Designing a minibinder against a Xanthomonadales RloB domain-containing protein

The target, an RloB domain-containing protein or one domain of it, has this sequence: MTPLLPTKTRTVKETLLIVCEGDAEIAFVRFVKRTYADALGRAVQEHNAKGKGGKHVLETGLRRAKNNRAYDKVVLLLDTDQDWNDELRPRTRKSRVGKHPISVIEADPCLESWLLQILGAETEGDTRHVKQKFQAHTGVEAHEPEWMERLLSRDVLDKARAQVSQLADLMNHMGIAKP

The 67-residue minibinder starts as: SEEMEEIFENFLEFLKEFDDIEEKEELIVEFILIMNQRYEPIQGLKDFKILEALEKELKVEVKELFQ

Here is the predicted structure of the unmutated complex.
Amino acid sequence: MTPLLPTKTRTVKETLLIVCEGDAEIAFVRFVKRTYADALGRAVQEHNAKGKGGKHVLETGLRRAKNNRAYDKVVLLLDTDQDWNDELRPRTRKSRVGKHPISVIEADPCLESWLLQILGAETEGDTRHVKQKFQAHTGVEAHEPEWMERLLSRDVLDKARAQVSQLADLMNHMGIAKP
Amino acid sequence: SEEMEEIFENFLEFLKEFDDIEEKEELIVEFILIMNQRYEPIQGLKDFKILEALEKELKVEVKELFQ
């Protein structure tokens, strides 16, 4: 007799939506996700908000979580240099997905700032200078994934996790145990 | 399960708010992947009951969406 009806289901992992501001953010999240595929504590789904600033990232996360209750947690990964301010932070803190508030990982002024910290390089300057330093250091723009395979590894990220709080936050949300 | 059915019904109601077929396809793919990871006994895209309901909402075969 073949079972023809659905068996009893049970929750295997909490589900996490990471809403990324742009191509560089989602490429990095995807790199972390595949590098630690054997160690993820949550089922991670990343979504590219395709720019338009931090308010749009928040609104995208709210819409997806509110109308798709399959997510247990939402994390926003966004730059502080565009359309993100002190009025939006309280709105984010008041927002919940299930029993978890929405969390934000802010990259000040932009993602390349903490990517440079991971690489052990200087991070001072505005968005333009930080992006130029990143390209000078790596030879490419941050969204081009080849630099990640060349310059990053599990060992590099494990070490950087102790020094770069934004990376630690991201990995904690993904349920990646500390080394 | 009752929780799974409630989540699925909520998702179907959510889909009715969208007119763009490409956006609906993206949302359906995302939903199927997350449900497959959330619930142990489901074989993901092979659950014909869920797949049939989603195909009815789209009026196209969901398998074609995954290419």

The site spans the target's loop from T9 to E14, strands carrying T15 and A43 to H47, helical residues R30, R63 and R64, and the loop from N67 to D72. Every structure and outcome here is computed, not measured. Each variant is compared with the parent sequence, the best design so far, and mutations are always in the binder. The first parent has no reliable predicted position on the target.

What comes of Q43Y+K46E, which adds an aromatic ring and reverses a charge in the loop after helix 2? The variant is expected to bind about as well as the parent sequence, which stays. Neither docks convincingly, so there are no contacts to interpret.

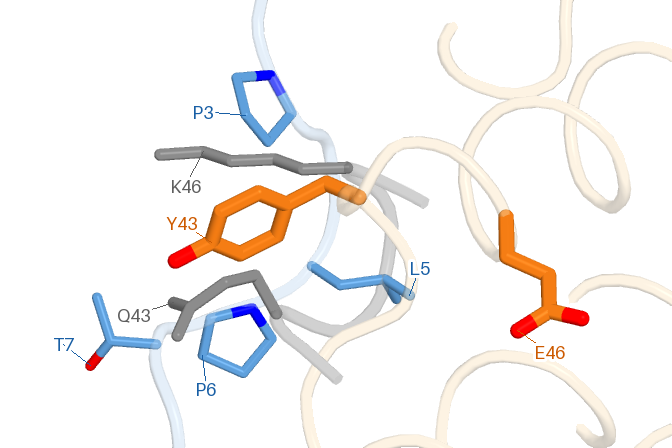
Q43Y+K46E near target P3, L5, P6 and T7, with the old binder overlaid on the new pose, old side chains gray, new ones orange and target residues blue. Each close-up shows one of several predicted models, with close polar atoms joined by dashes; the description keeps to bonds found in a majority of the models.

How does F14L+L33H, with one mutation in each of the first two helices, fare? It is expected to be a weaker binder and is dropped. The placement remains uncertain, though losing an aromatic ring and making a hydrophobic position polar could both disturb helix packing.

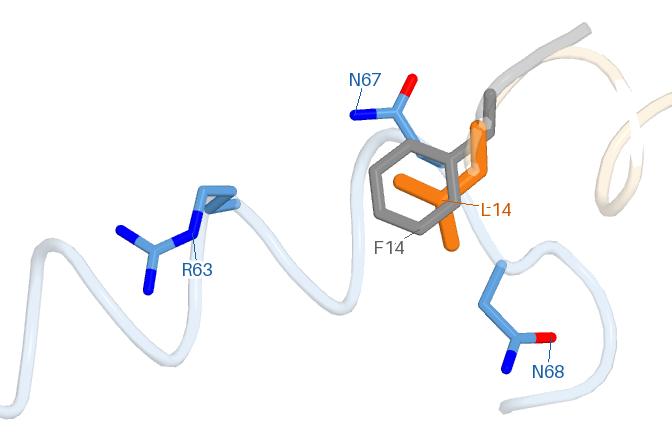
F14L with target R63, N67 and N68.

What about I7F+R38Y, which puts aromatic rings into helices 1 and 2? A weaker binder is expected here too. Position 7 grows bulkier and position 38 loses its charge, but without a trustworthy pose neither can be blamed.

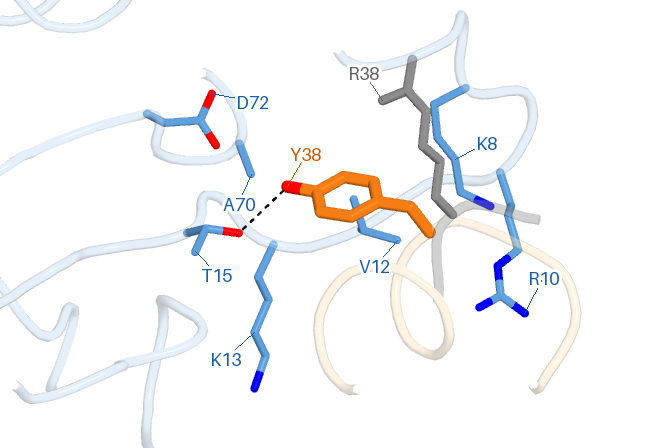
R38Y near target V12, K13, T15 and D72, with the old binder overlaid.

What happens when E30A+P41E removes an acid from helix 2 and adds one to the following loop? The result is expected to be a weaker binder. Replacing proline may loosen the loop, but no dependable contacts are available to explain the decline.

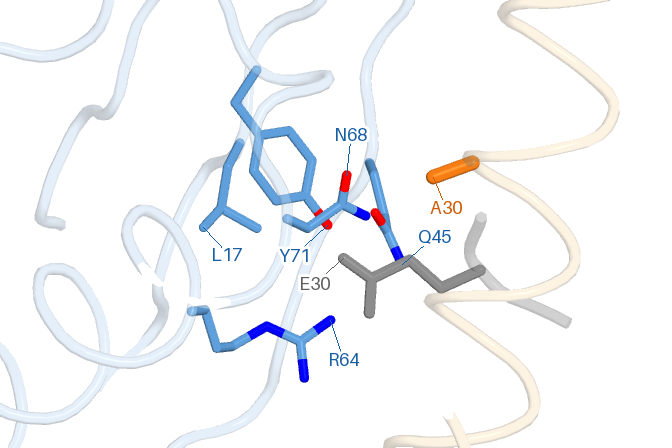
E30A with target Q45, R64 and Y71.

And R38Y+E40A, which removes two charges around the end of helix 2? This variant is also expected to be a weaker binder, again with no settled pose. Both variants containing R38Y have lost ground, which hints that arginine is useful there, although each had a second mutation.

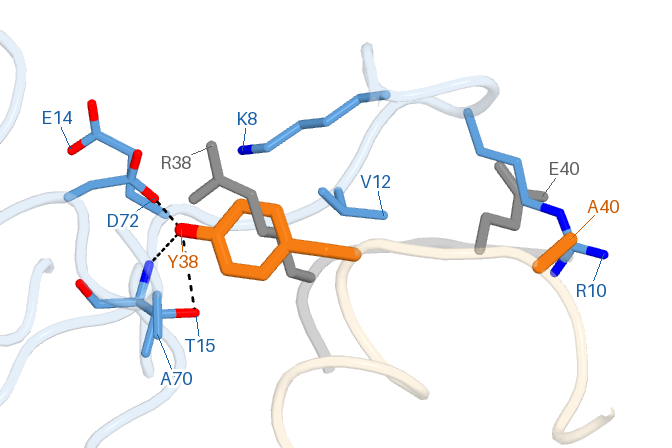
R38Y+E40A with target R10, V12, T15 and D72.

What does I42G+Q43Y do in the loop after helix 2? It is expected to be a stronger binder and becomes the parent sequence. A credible pose appears, with Y43 lying against target P6 and G42 making no lasting contact. Aromatic rings pack well on proline, yet Q43Y brought no gain alongside K46E. Glycine's flexibility may be what lets the tyrosine settle.

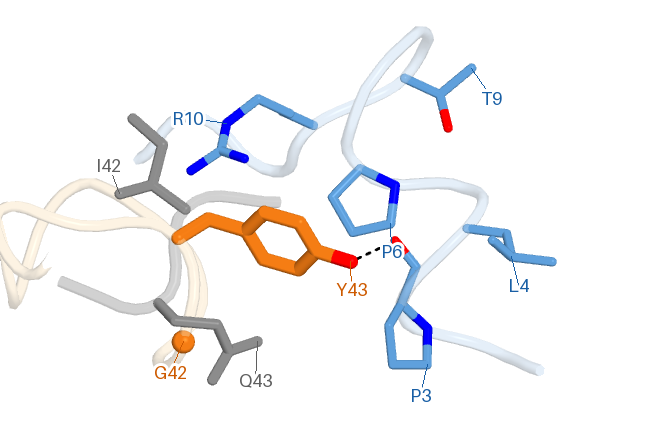
I42G+Q43Y with target P3, L4, P6 and R10.

How does this parent respond to F14L+E40Y, in helix 1 and the same loop? The variant is expected to be a much weaker binder, and its pose becomes unreliable. F14 had rested against target R63, R64 and K66, while E40 only grazed target R10 and T11. A flat ring can cover long basic side chains better than leucine, which would fit both F14L results, but neither isolates it.

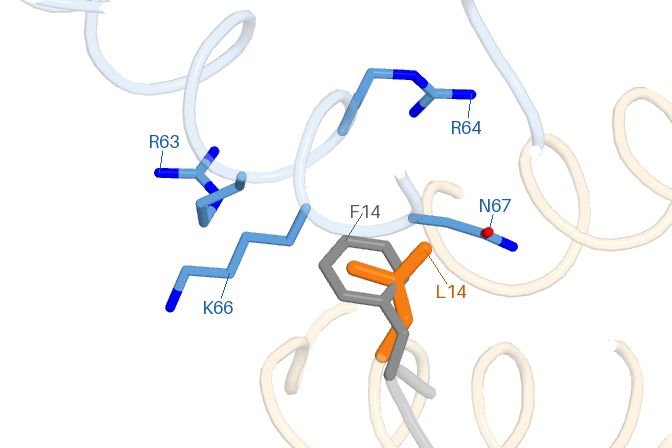
F14L with target R63, R64, K66 and N67.

What follows from S1L+F11L, placing leucines at the N terminus and in helix 1? It is expected to be a weaker binder, with no clear docking position. Neither original residue held a target contact, so the interface offers no explanation. F11 may instead support the binder's own fold.

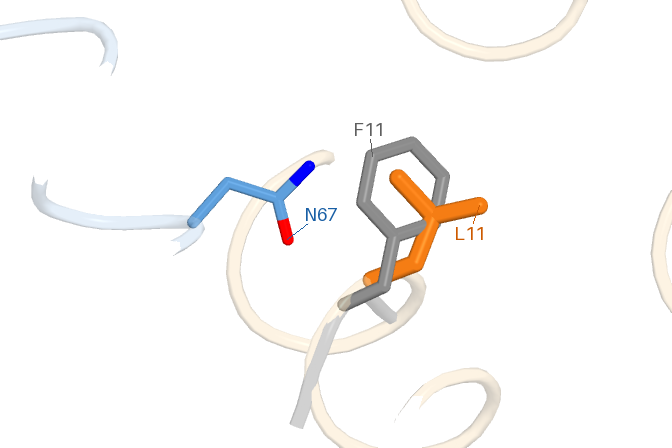
F11L with target N67.

What if E30Y+Y43M puts a tyrosine into helix 2 and takes one from the loop? A much weaker binder is expected, and the pose dissolves into uncertainty. E30 had formed a salt bridge with target R64 and packed against target Q45, while Y43 covered target P6. Tyrosine cannot supply the acid's charge, and methionine lacks a ring, so either mutation could be costly.

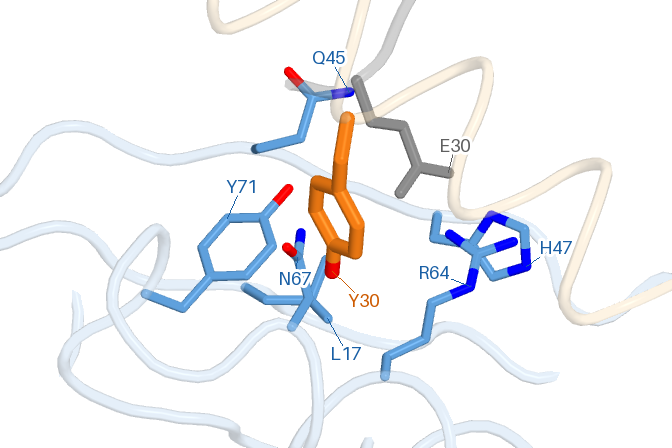
E30Y overlaid on the earlier pose, with target Q45, H47 and R64.

How does K46E+A53S, in the loop and helix 3, turn out? It is expected to be a much stronger binder and is adopted as the parent sequence. Neither position keeps a target contact before or after. Elsewhere, binder M4, I7 and F8 gain packing on target L5, A70 and L4, respectively, while F14 leaves target R63 and K66, and R38 loses its hydrogen bond to target T15. Extra negative charge may suit this basic site, but K46E was part of an earlier neutral pair, so the cause remains open.

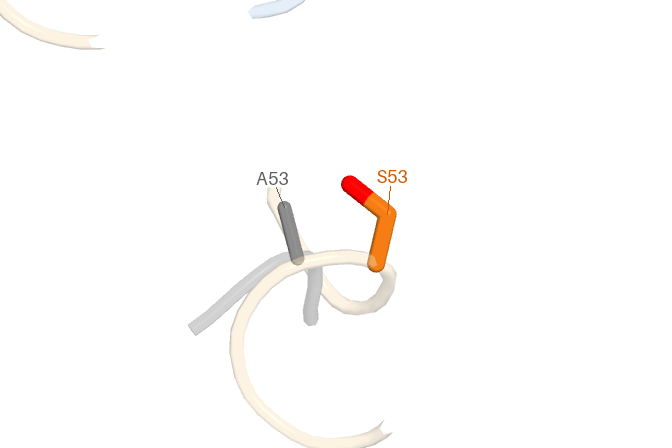
A53S with the old binder overlaid and no target residue close enough to draw.

What is the effect of K49Q+L51I, just before helix 3? The variant is expected to be a much weaker binder and is set aside. L51 had packed against target L4 and L5, whereas I51 does not, and position 49 makes no contact in either form. Despite some gains elsewhere, binder N10 loses its hydrogen bonds to the backbone of target N67 and R69. Isoleucine's branching near the backbone might reshape the loop and shift the binder.

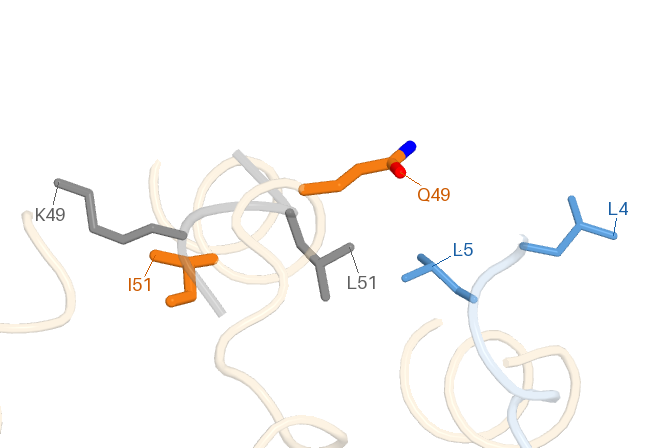
K49Q+L51I with target L4 and L5.

Where does E6D+L51D lead, with aspartates in helix 1 and before helix 3? It is expected to be a stronger binder and takes over as the parent sequence. The shorter D6 only brushes target R69, where E6 made a salt bridge, and D51 gives up the packing on target L4 and L5. However, binder E52 gains a salt bridge with target R30, and F14 meets target N67. The added acid may favor this arrangement. Losing the L51 packing is evidently tolerable, so that alone is unlikely to explain the previous result.

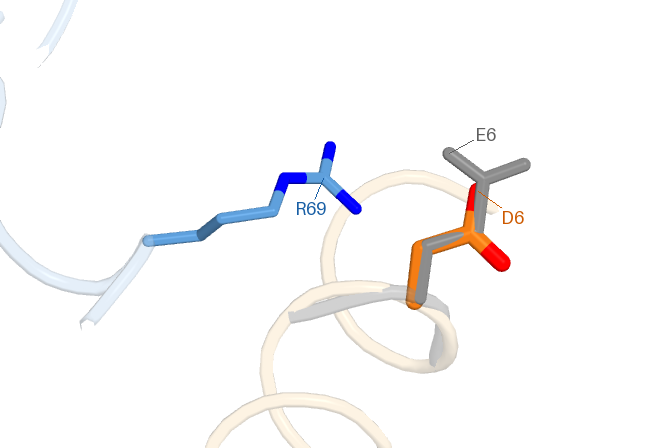
E6D with target R69.

What about I21K+N36I, which adds a charge early in helix 2 and a hydrophobic side chain late in it? A much weaker binder is expected. Neither position engages the target in either form, yet binder I7 leaves target A70 and N10 loses both hydrogen bonds to the target backbone. New contacts from F14 and E17 to target K66 do not appear to compensate. The effect seems indirect, perhaps through helix packing.

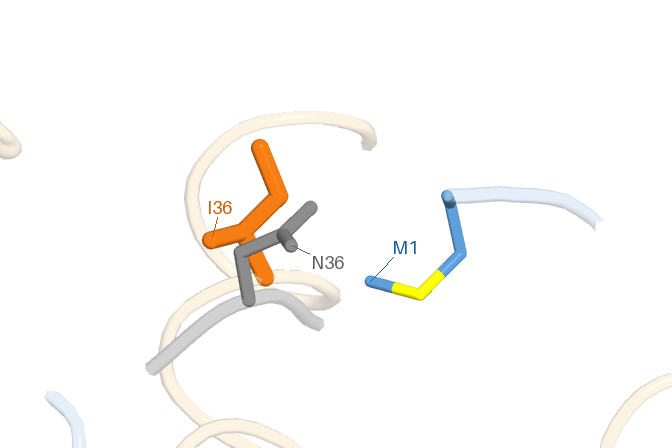
N36I with target M1.

What does D6E+I32V do, restoring glutamate in helix 1 and trimming a side chain in helix 2? Predicted binding is essentially unchanged, and the parent sequence is kept. E6 regains its salt bridge with target R69, position 32 stays off the interface, and a few contacts elsewhere lapse. Unless I32V masks a benefit, that bridge adds little, suggesting that L51D mattered more than E6D in their shared gain.

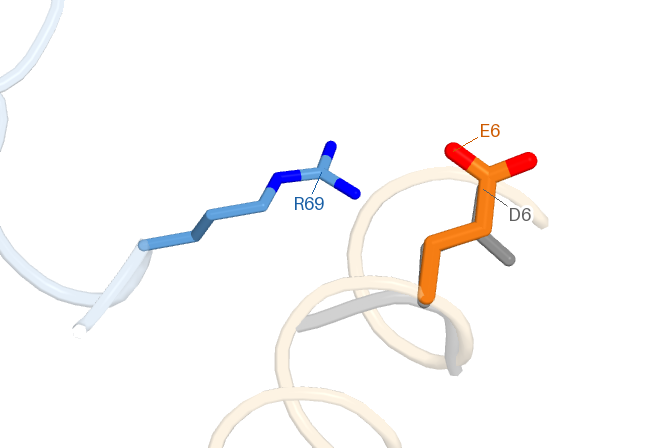
D6E with target R69.

How are F31Y+P41H received, in helix 2 and the following loop? The variant is expected to be a much weaker binder, and its pose shifts. F31 had packed on target A70, a contact Y31 lacks. P41 had packed on target R10 and hydrogen-bonded to it through its backbone, whereas H41 lies against target K8. A hydroxyl may fit poorly beside the small, nonpolar alanine, and proline may hold the loop in its binding shape.

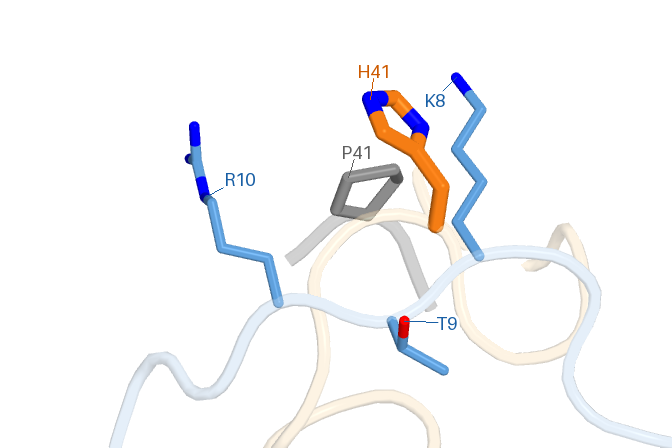
P41H with target K8, T9 and R10.

What comes of L45E+E64K, in the loop and near the end of helix 3? It is expected to be a much weaker binder. L45 had no lasting target contact, E45 just grazes target A37, and position 64 stays clear. Meanwhile, the backbone of binder residues 40 to 42 loses its hydrogen bonds to target R10 and T11. L45 may brace that loop from within, so adding an acid is no automatic benefit.

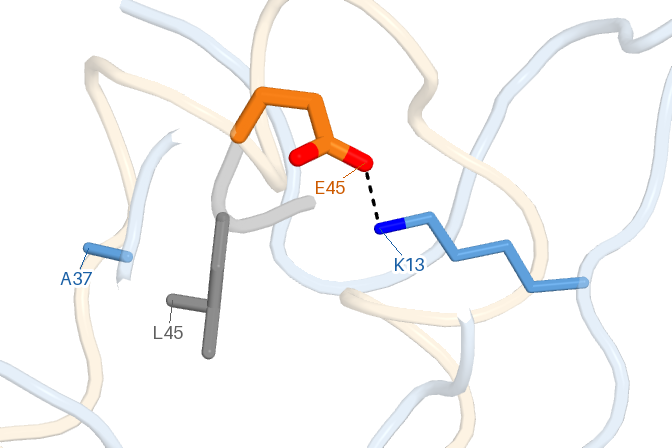
L45E near target K13 and A37, with the old binder overlaid.

What happens with E2K+G44A, a charge reversal in helix 1 and an added methyl group in the loop? Again, a much weaker binder is expected. Neither position holds a target contact before or after, but binder I7, N10 and F14 lose contacts with target A70, R69 and N68, respectively. Positive charge may be unwelcome, or the loop may need glycine's freedom; the contacts cannot distinguish these.

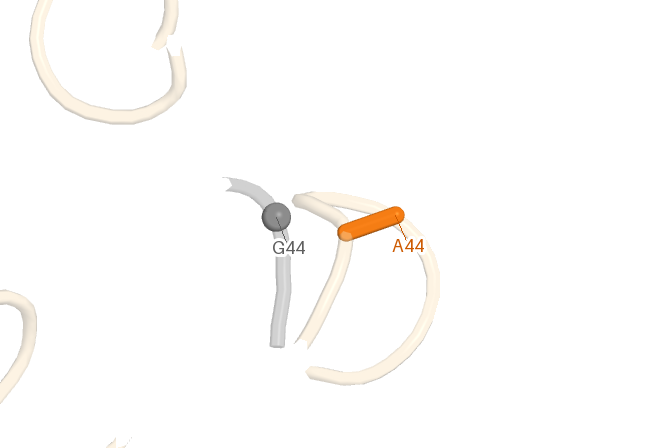
G44A, with no target residue close enough to draw.

And D6E+D47L, which lengthens an acid in helix 1 and removes one from the loop? This is expected to be a much weaker binder. E6 again pairs with target R69, and position 47 remains out of contact, but binder Y39, E40 and P41 lose interactions with target R10 and T11. Since D6E was tolerated alongside I32V, D47L is the likelier cause, perhaps by unsettling the loop.

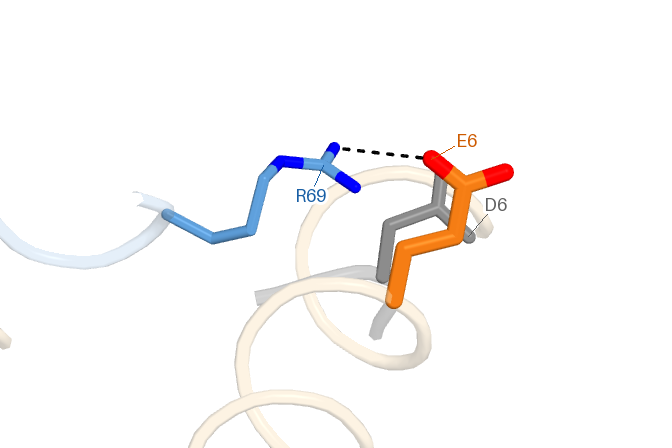
D6E with target R69.

The best design carries E6D+I42G+Q43Y+K46E+L51D+A53S. It has a confidently modelled interface and is expected to be a much stronger binder than the start. Its sequence is: SEEMEDIFENFLEFLKEFDDIEEKEELIVEFILIMNQRYEPGYGLEDFKIDESLEKELKVEVKELFQ

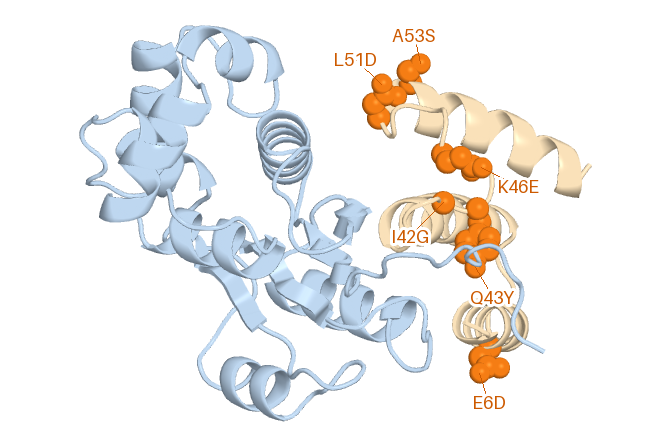
The final complex, with the target pale blue, the binder pale orange and side chains that differ from the start as orange spheres.

The predictions favor a binder that meets this target's arginines with acids: E23, E26 and E30 around target R64, E23 also reaching target R63, and E52 and E55 at target R30. Hydrophobic side chains fill in beside them, with I7, F31 and M35 on target A70, F14 and L27 on target R64, and I34 across target T15, A43 to Q45 and Y71. The amide of binder N10 hydrogen-bonds to the backbone of target N67 and R69, while R38 pairs with target D72.

They also favor a loop shaped to follow target R10 and T11, using backbone hydrogen bonds from E40, P41 and G42, with Y39 and Y43 packed on target R10. Although paired mutations leave individual blame uncertain, the predictions argue against shrinking F14, removing the charge of E30 or R38, adding a hydroxyl to F31 or replacing P41. Binder G44, L45 and D47 also deserve caution, since residues that make no steady target contact may still shape the loop that does.